Q: The target is the Stage 0 sporulation protein A homolog from Eubacteriales, possibly one domain of it: MAVGVIVDDNEKALNYSLSMIKDMGQFKEIYGFCYPEEAYSFIKQKGCDVLFVETEMKGMNCFVLINKLRKIYNNIFFIIVMGREEYAYEALQKDIMDYILKPLSPKRIRETLKRLRKYY

The starting minibinder is: GASYRDKSEEEQDAMLRRLEEADKADPEKFSEEELKLFALLDLAIRQAVADGRVSEDSELYKRYEKIERRVKEVLRRERNQ

Predicted complex (target, then binder):
Amino acid sequence: MAVGVIVDDNEKALNYSLSMIKDMGQFKEIYGFCYPEEAYSFIKQKGCDVLFVETEMKGMNCFVLINKLRKIYNNIFFIIVMGREEYAYEALQKDIMDYILKPLSPKRIRETLKRLRKYY
Amino acid sequence: GASYRDKSEEEQDAMLRRLEEADKADPEKFSEEELKLFALLDLAIRQAVADGRVSEDSELYKRYEKIERRVKEVLRRERNQ
Repeated sequence: MAVGVIVDDNEKALNYSLSMIKDMGQFKEIYGFCYPEEAYSFIKQKGCDVLFVETEMKGMNCFVLINKLRKIYNNIFFIIVMGREEYAYEALQKDIMDYILKPLSPKRIRETLKRLRKYY
Repeated sequence: GASYRDKSEEEQDAMLRRLEEADKADPEKFSEEELKLFALLDLAIRQAVADGRVSEDSELYKRYEKIERRVKEVLRRERNQ
């Protein structure tokens, strides 16, 4: 079964996303982290199948986190969660599996996960 | 910012035509402007599918999928060089 991880340094946004995605029942286990460094340590040790990561975080840039994880795992599906559409171009250039503009909705998340199953 | 989420089918078709023309003109690359256009189209169509406004069985969606594959193929090749 799939393990999901959500990284967002805004605790209210993180809790909202975590609750929504958990209730969708698409992941056996789902974990949330406010601090990218803790997410990195967790994933390095335990692995993950899908990582949702916010673009606008204090501290570690989402692409830095993704690049660090790509050096140790080649099978993580990265999904960028963005507040502004301009990040879509950068995500495209960085070979990010998918990118979603806020506000998040179950319909949009479901569509993303459907596509992941189609390609992988 | 601009509301790409609500782009009409006519607007999506226009964006697709522009990308299809670019692919024909130079199948080995897309310009920065063309990649930005694709990223916006991608967001718009994916939202429209999620909302039930565009069917995955439609000709519009099939054209989008073809362009998506072409864009990703070009980018993958560039990254491997």

A: The structures and binding effects are predictions, not measurements, and may be mistaken.

Q: The binder's Ala2 only grazes target Glu85. Would you keep the Ala2→Arg variant or drop it?

A: Either way; predicted binding doesn't shift. Arginine finds no lasting partner, and the starting design stays.

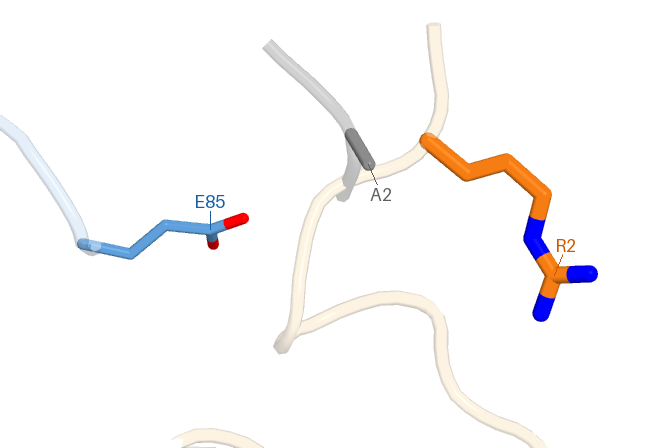
Ala2→Arg near target Glu85, with the old side chain gray, the new one orange and target residues blue. The close-ups each come from a single predicted structure, whose polar contacts are dashed; the discussion ignores those that don't recur across predictions.

Q: Binder Lys36 rests on target Tyr89, and Ala50 on target Lys107, Arg108 and Glu111. Tell me whether Lys36→Trp + Ala50→Tyr leaves binding better or worse.

A: Far worse, as modelled, so both are dropped. Trp36 still meets Tyr89, while Tyr50 makes a backbone hydrogen bond to Lys107 but leaves Glu111. The added bulk may unsettle the helix, though neither mutation can be blamed individually.

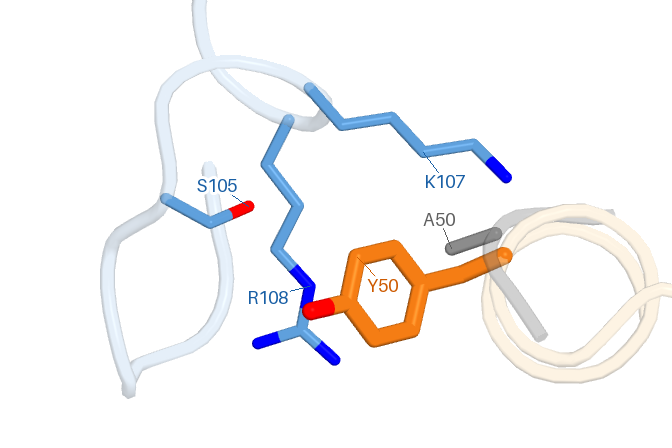
Ala50→Tyr near target Ser105, Lys107 and Arg108, with the old binder overlaid on the new pose.

Q: Leu43, in the binder's third helix, nestles among target Met82, Glu85, Ala88 and Tyr99. Will the target be bound less tightly after Leu43→Gln?

A: Yes, much less tightly in the prediction, so leucine stays. Glutamine touches Tyr99 and hydrogen-bonds to its backbone but loses the other contacts. A polar amide probably suits this largely greasy patch poorly.

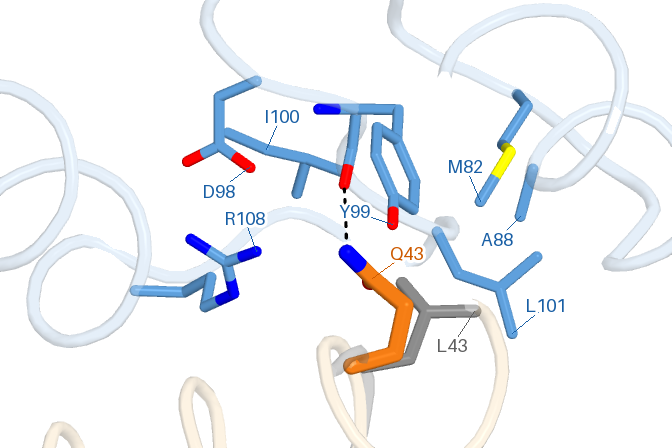
Leu43→Gln among target Met82, Ala88, Tyr99 and Leu101.

Q: Binder Val49 just brushes target Glu111. Is the Val49→Ile variant a better binder than the best design so far?

A: No, they're predicted to be on par, and valine stays. Isoleucine reaches Glu111, but extra hydrocarbon against a charged residue apparently adds little.

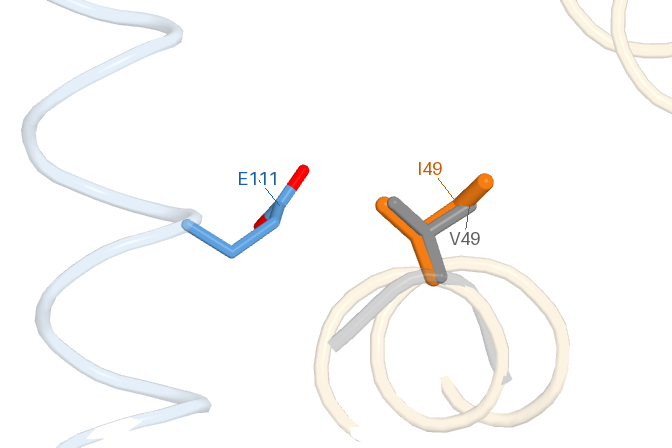
Val49→Ile beside target Glu111.

Q: Binder Leu35 lies against target Tyr89 and Leu92, and binder Phe38 against that same leucine. Should Leu35→Gln + Phe38→Leu keep, gain or lose binding?

A: It is expected to keep it; neither is carried forward. Gln35 holds only Tyr89, while Leu38 retains Leu92. A new salt bridge from binder Arg76 to target Asp95 may offset the lost packing.

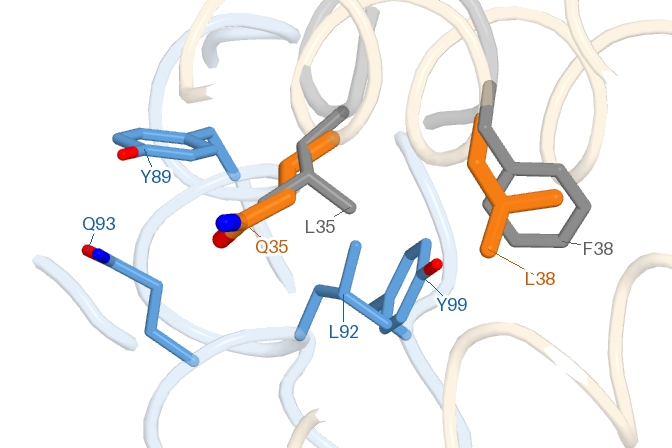
Leu35→Gln + Phe38→Leu near target Tyr89, Leu92, Gln93 and Tyr99.

Q: Back at binder Leu43, which touches target Met82, Glu85, Ala88 and Tyr99, would you keep Leu43→Ile or drop it?

A: Keep it; predicted binding improves, making this the best design so far. Isoleucine trades Ala88 for target Leu101, and binder Arg5 gains contact with target Pro103. Unlike glutamine, isoleucine keeps the site hydrophobic, and its branching may fit better than leucine's.

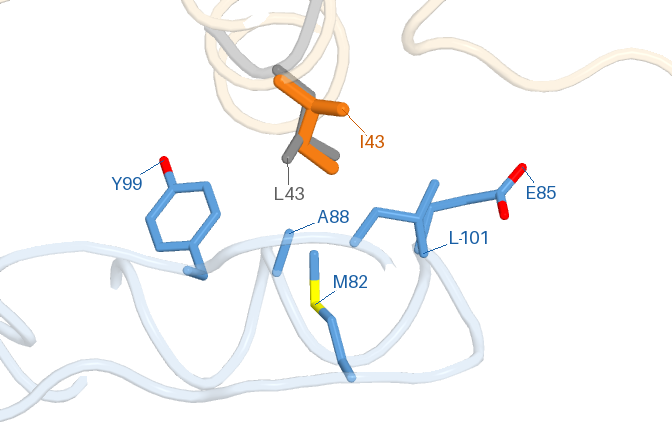
Leu43→Ile among target Met82, Glu85, Ala88, Tyr99 and Leu101.

Q: Binder Ala2 has no stable contact, while Arg46 forms salt bridges with target Asp98 and Glu111, close to target Arg108 and Arg115. Will Ala2→Ser + Arg46→Glu loosen binding?

A: Yes, the computed loss is large, and both are dropped. Ser2 stays unengaged. Glu46 pairs with Arg115, but gives up the original bridges and puts negative charge beside Glu111. That reversal is the likelier cause.

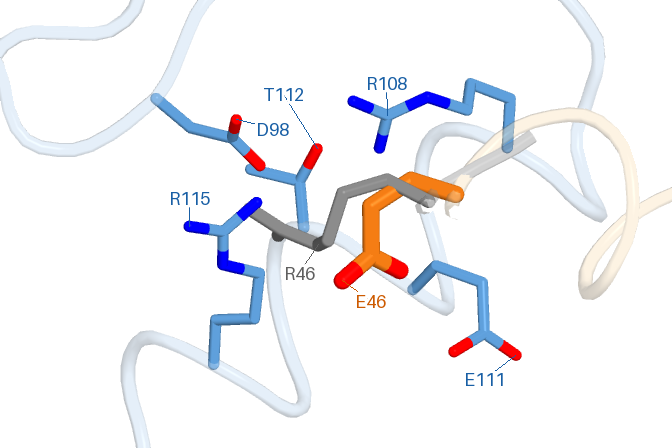
Arg46→Glu among target Asp98, Arg108, Glu111 and Arg115.

Q: Binder Gln47 skims target Ser105 and Arg108, and Val71, in the fourth helix, leans on target Leu92. Does Gln47→His + Val71→Phe leave binding better or worse?

A: Much worse by prediction, so neither is kept. His47 meets Arg108 and hydrogen-bonds to the backbone of target Leu101, but binder Phe71 and Leu35 both lose Leu92. Disrupted hydrophobic packing may outweigh the new bond, though the mutations' effects aren't separated.

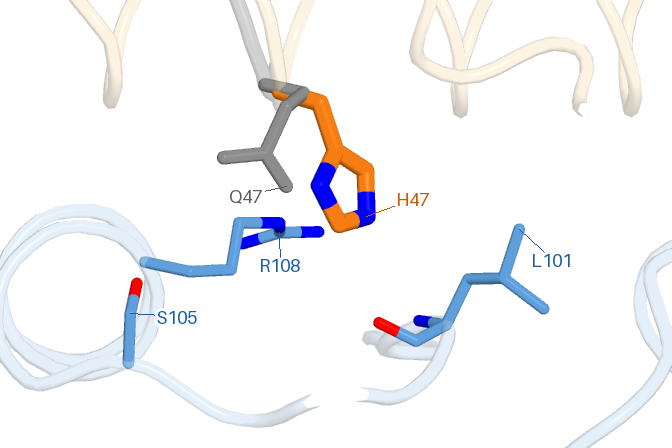
Gln47→His near target Leu101, Ser105 and Arg108.

Q: Ala39, in the binder's third helix, sits against target Ala88. Does Ala39→Ile make a better binder?

A: No, it's modelled as a poorer one, and alanine stays. Isoleucine adds contact with target Tyr89 and Leu92, yet binder Leu35 loses Leu92 and binder Leu40 loses target Glu85. The larger side chain seems to crowd out its neighbours.

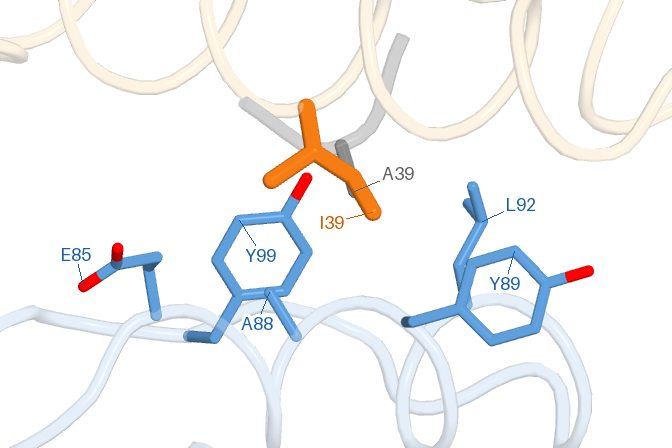
Ala39→Ile among target Glu85, Ala88, Tyr89 and Leu92.

Q: Arg70, in the binder's fourth helix, has no persistent target contact. Should Arg70→His keep, gain or lose binding?

A: It is expected to keep it, presumably because histidine doesn't engage the target either. Arginine stays.

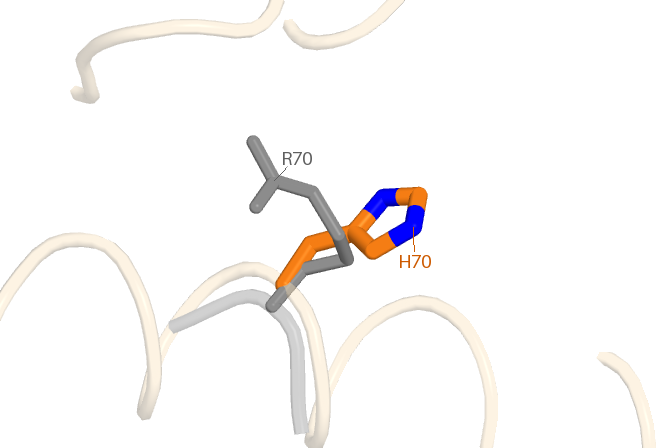
Arg70→His, with no target residue close enough to draw.

Q: Binder Arg5 touches target Leu101 and Pro103 and hydrogen-bonds to the backbone of Lys102 and Pro103. Binder Asp42 rests against target Tyr99 and hydrogen-bonds to it. Would you keep Arg5→Leu + Asp42→His?

A: Keep it; predicted binding improves, and both join Ile43 in the best design so far. Leu5 retains only Leu101. His42 still lies against Tyr99 but hydrogen-bonds to target Asp98, while binder Glu65 gains target Arg115 and Tyr119. Removing a negative charge near Asp98 may help, but the credit belongs to the pair.

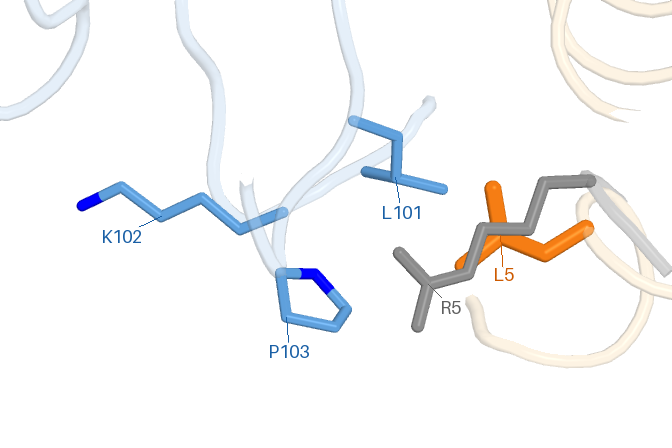
Arg5→Leu near target Leu101, Lys102 and Pro103.

Q: Binder Ala2 still lacks a stable partner. Will the target be bound less tightly after Ala2→Ser alone?

A: No, about equally tightly as computed, so alanine stays. Serine merely grazes target Glu85 and Leu101. This further implicates Arg46→Glu in the earlier paired loss.

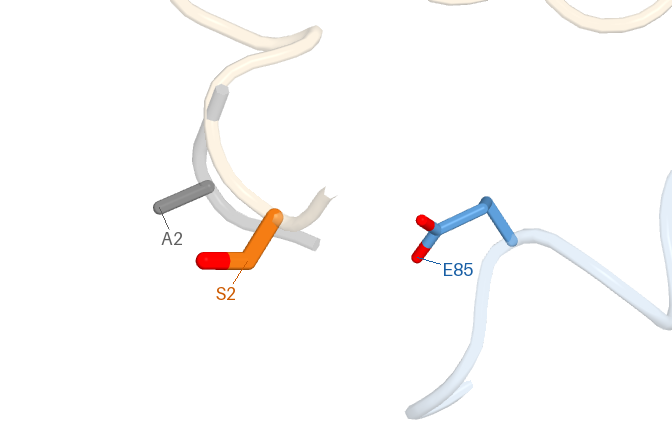
Ala2→Ser near target Glu85.

Q: Binder Glu32 lies against target Tyr89. Tell me whether Glu32→Lys leaves binding better or worse.

A: Neither; predicted binding looks about equal, and glutamate stays. Lysine also rests on Tyr89, suggesting that charge matters little to this contact.

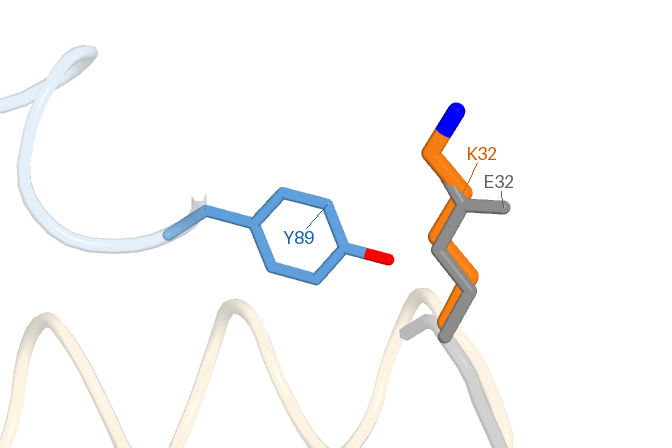
Glu32→Lys beside target Tyr89.

Q: Glu56, in a binder loop, forms a salt bridge with target Lys114 but sits near the like-charged target Glu111. Does Glu56→Asp make a better binder?

A: No, the two are modelled as on par, so glutamate stays. The shorter aspartate keeps the bridge and avoids Glu111, which suggests that repulsion costs little.

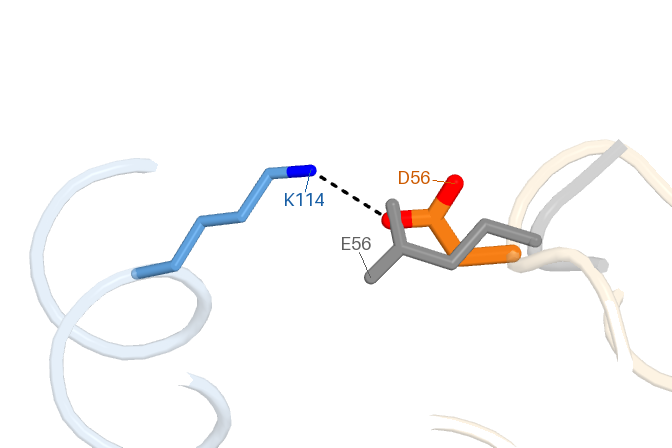
Glu56→Asp beside target Lys114.

Q: Tyr4, in the binder's first helix, leans on target Glu85. Should Tyr4→Arg keep, gain or lose binding?

A: It is expected to keep it, and tyrosine stays. Arginine makes no lasting contact despite its opposite charge to Glu85, so the ring's packing appears dispensable.

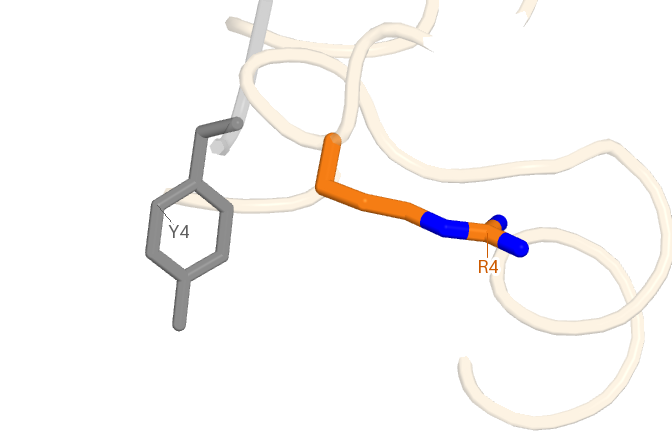
Tyr4→Arg, with the old binder overlaid on the new pose and no target residue near enough to draw.

Q: Binder Leu5 rests on target Leu101. Would you keep Leu5→Ala or drop it?

A: Either way; predicted binding doesn't shift, and leucine stays. Alanine only brushes target Glu85 and Leu101. The earlier paired gain therefore probably owes more to His42, or to removing Arg5, than to leucine's packing.

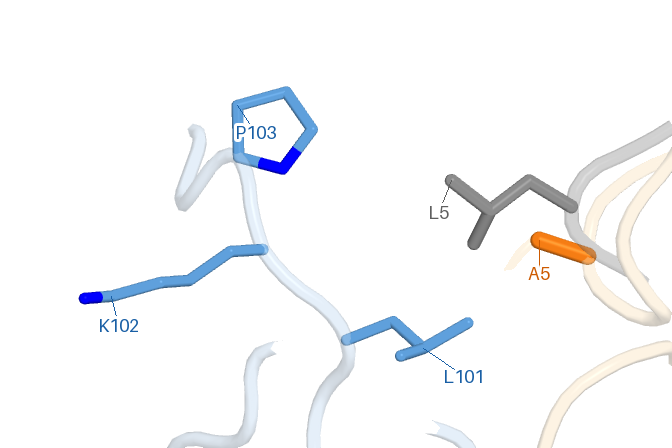
Leu5→Ala near target Leu101, Lys102 and Pro103.

Q: Which design is best overall?

A: The one carrying Arg5→Leu + Asp42→His + Leu43→Ile, with a confidently modelled interface and far better predicted binding than the start: GASYLDKSEEEQDAMLRRLEEADKADPEKFSEEELKLFALLHIAIRQAVADGRVSEDSELYKRYEKIERRVKEVLRRERNQ

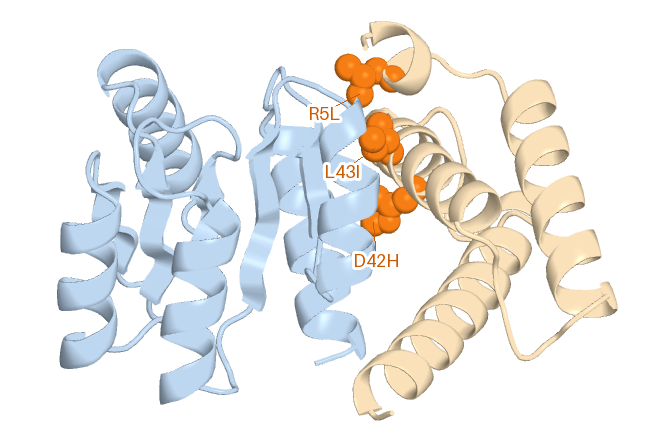
The final complex, with the target pale blue, the binder pale orange and the side chains that differ from the start as orange spheres.

Q: What does this target want from a binder?

A: The predictions favor an interface centred on the binder's third helix. Position 43 suits a hydrophobic side chain, with isoleucine the best tried, against target Met82, Tyr99 and Leu101. Position 46 suits arginine, bridging target Asp98 and Glu111, and position 39 a small alanine against target Ala88. Histidine at 42, by target Asp98 and Tyr99, is favored together with replacing binder Arg5. Binder Leu35, Phe38, Val71 and Leu75 surround target Leu92, with some tolerance at 35 and 38.

The predictions disfavor a polar amide at 43, extra bulk at 39 and probably negative charge at 46. Aromatic pairs at 36 and 50, or 47 and 71, also fare poorly. New hydrogen bonds don't appear to repay disturbed central packing, while the peripheral mutations tried alone change little.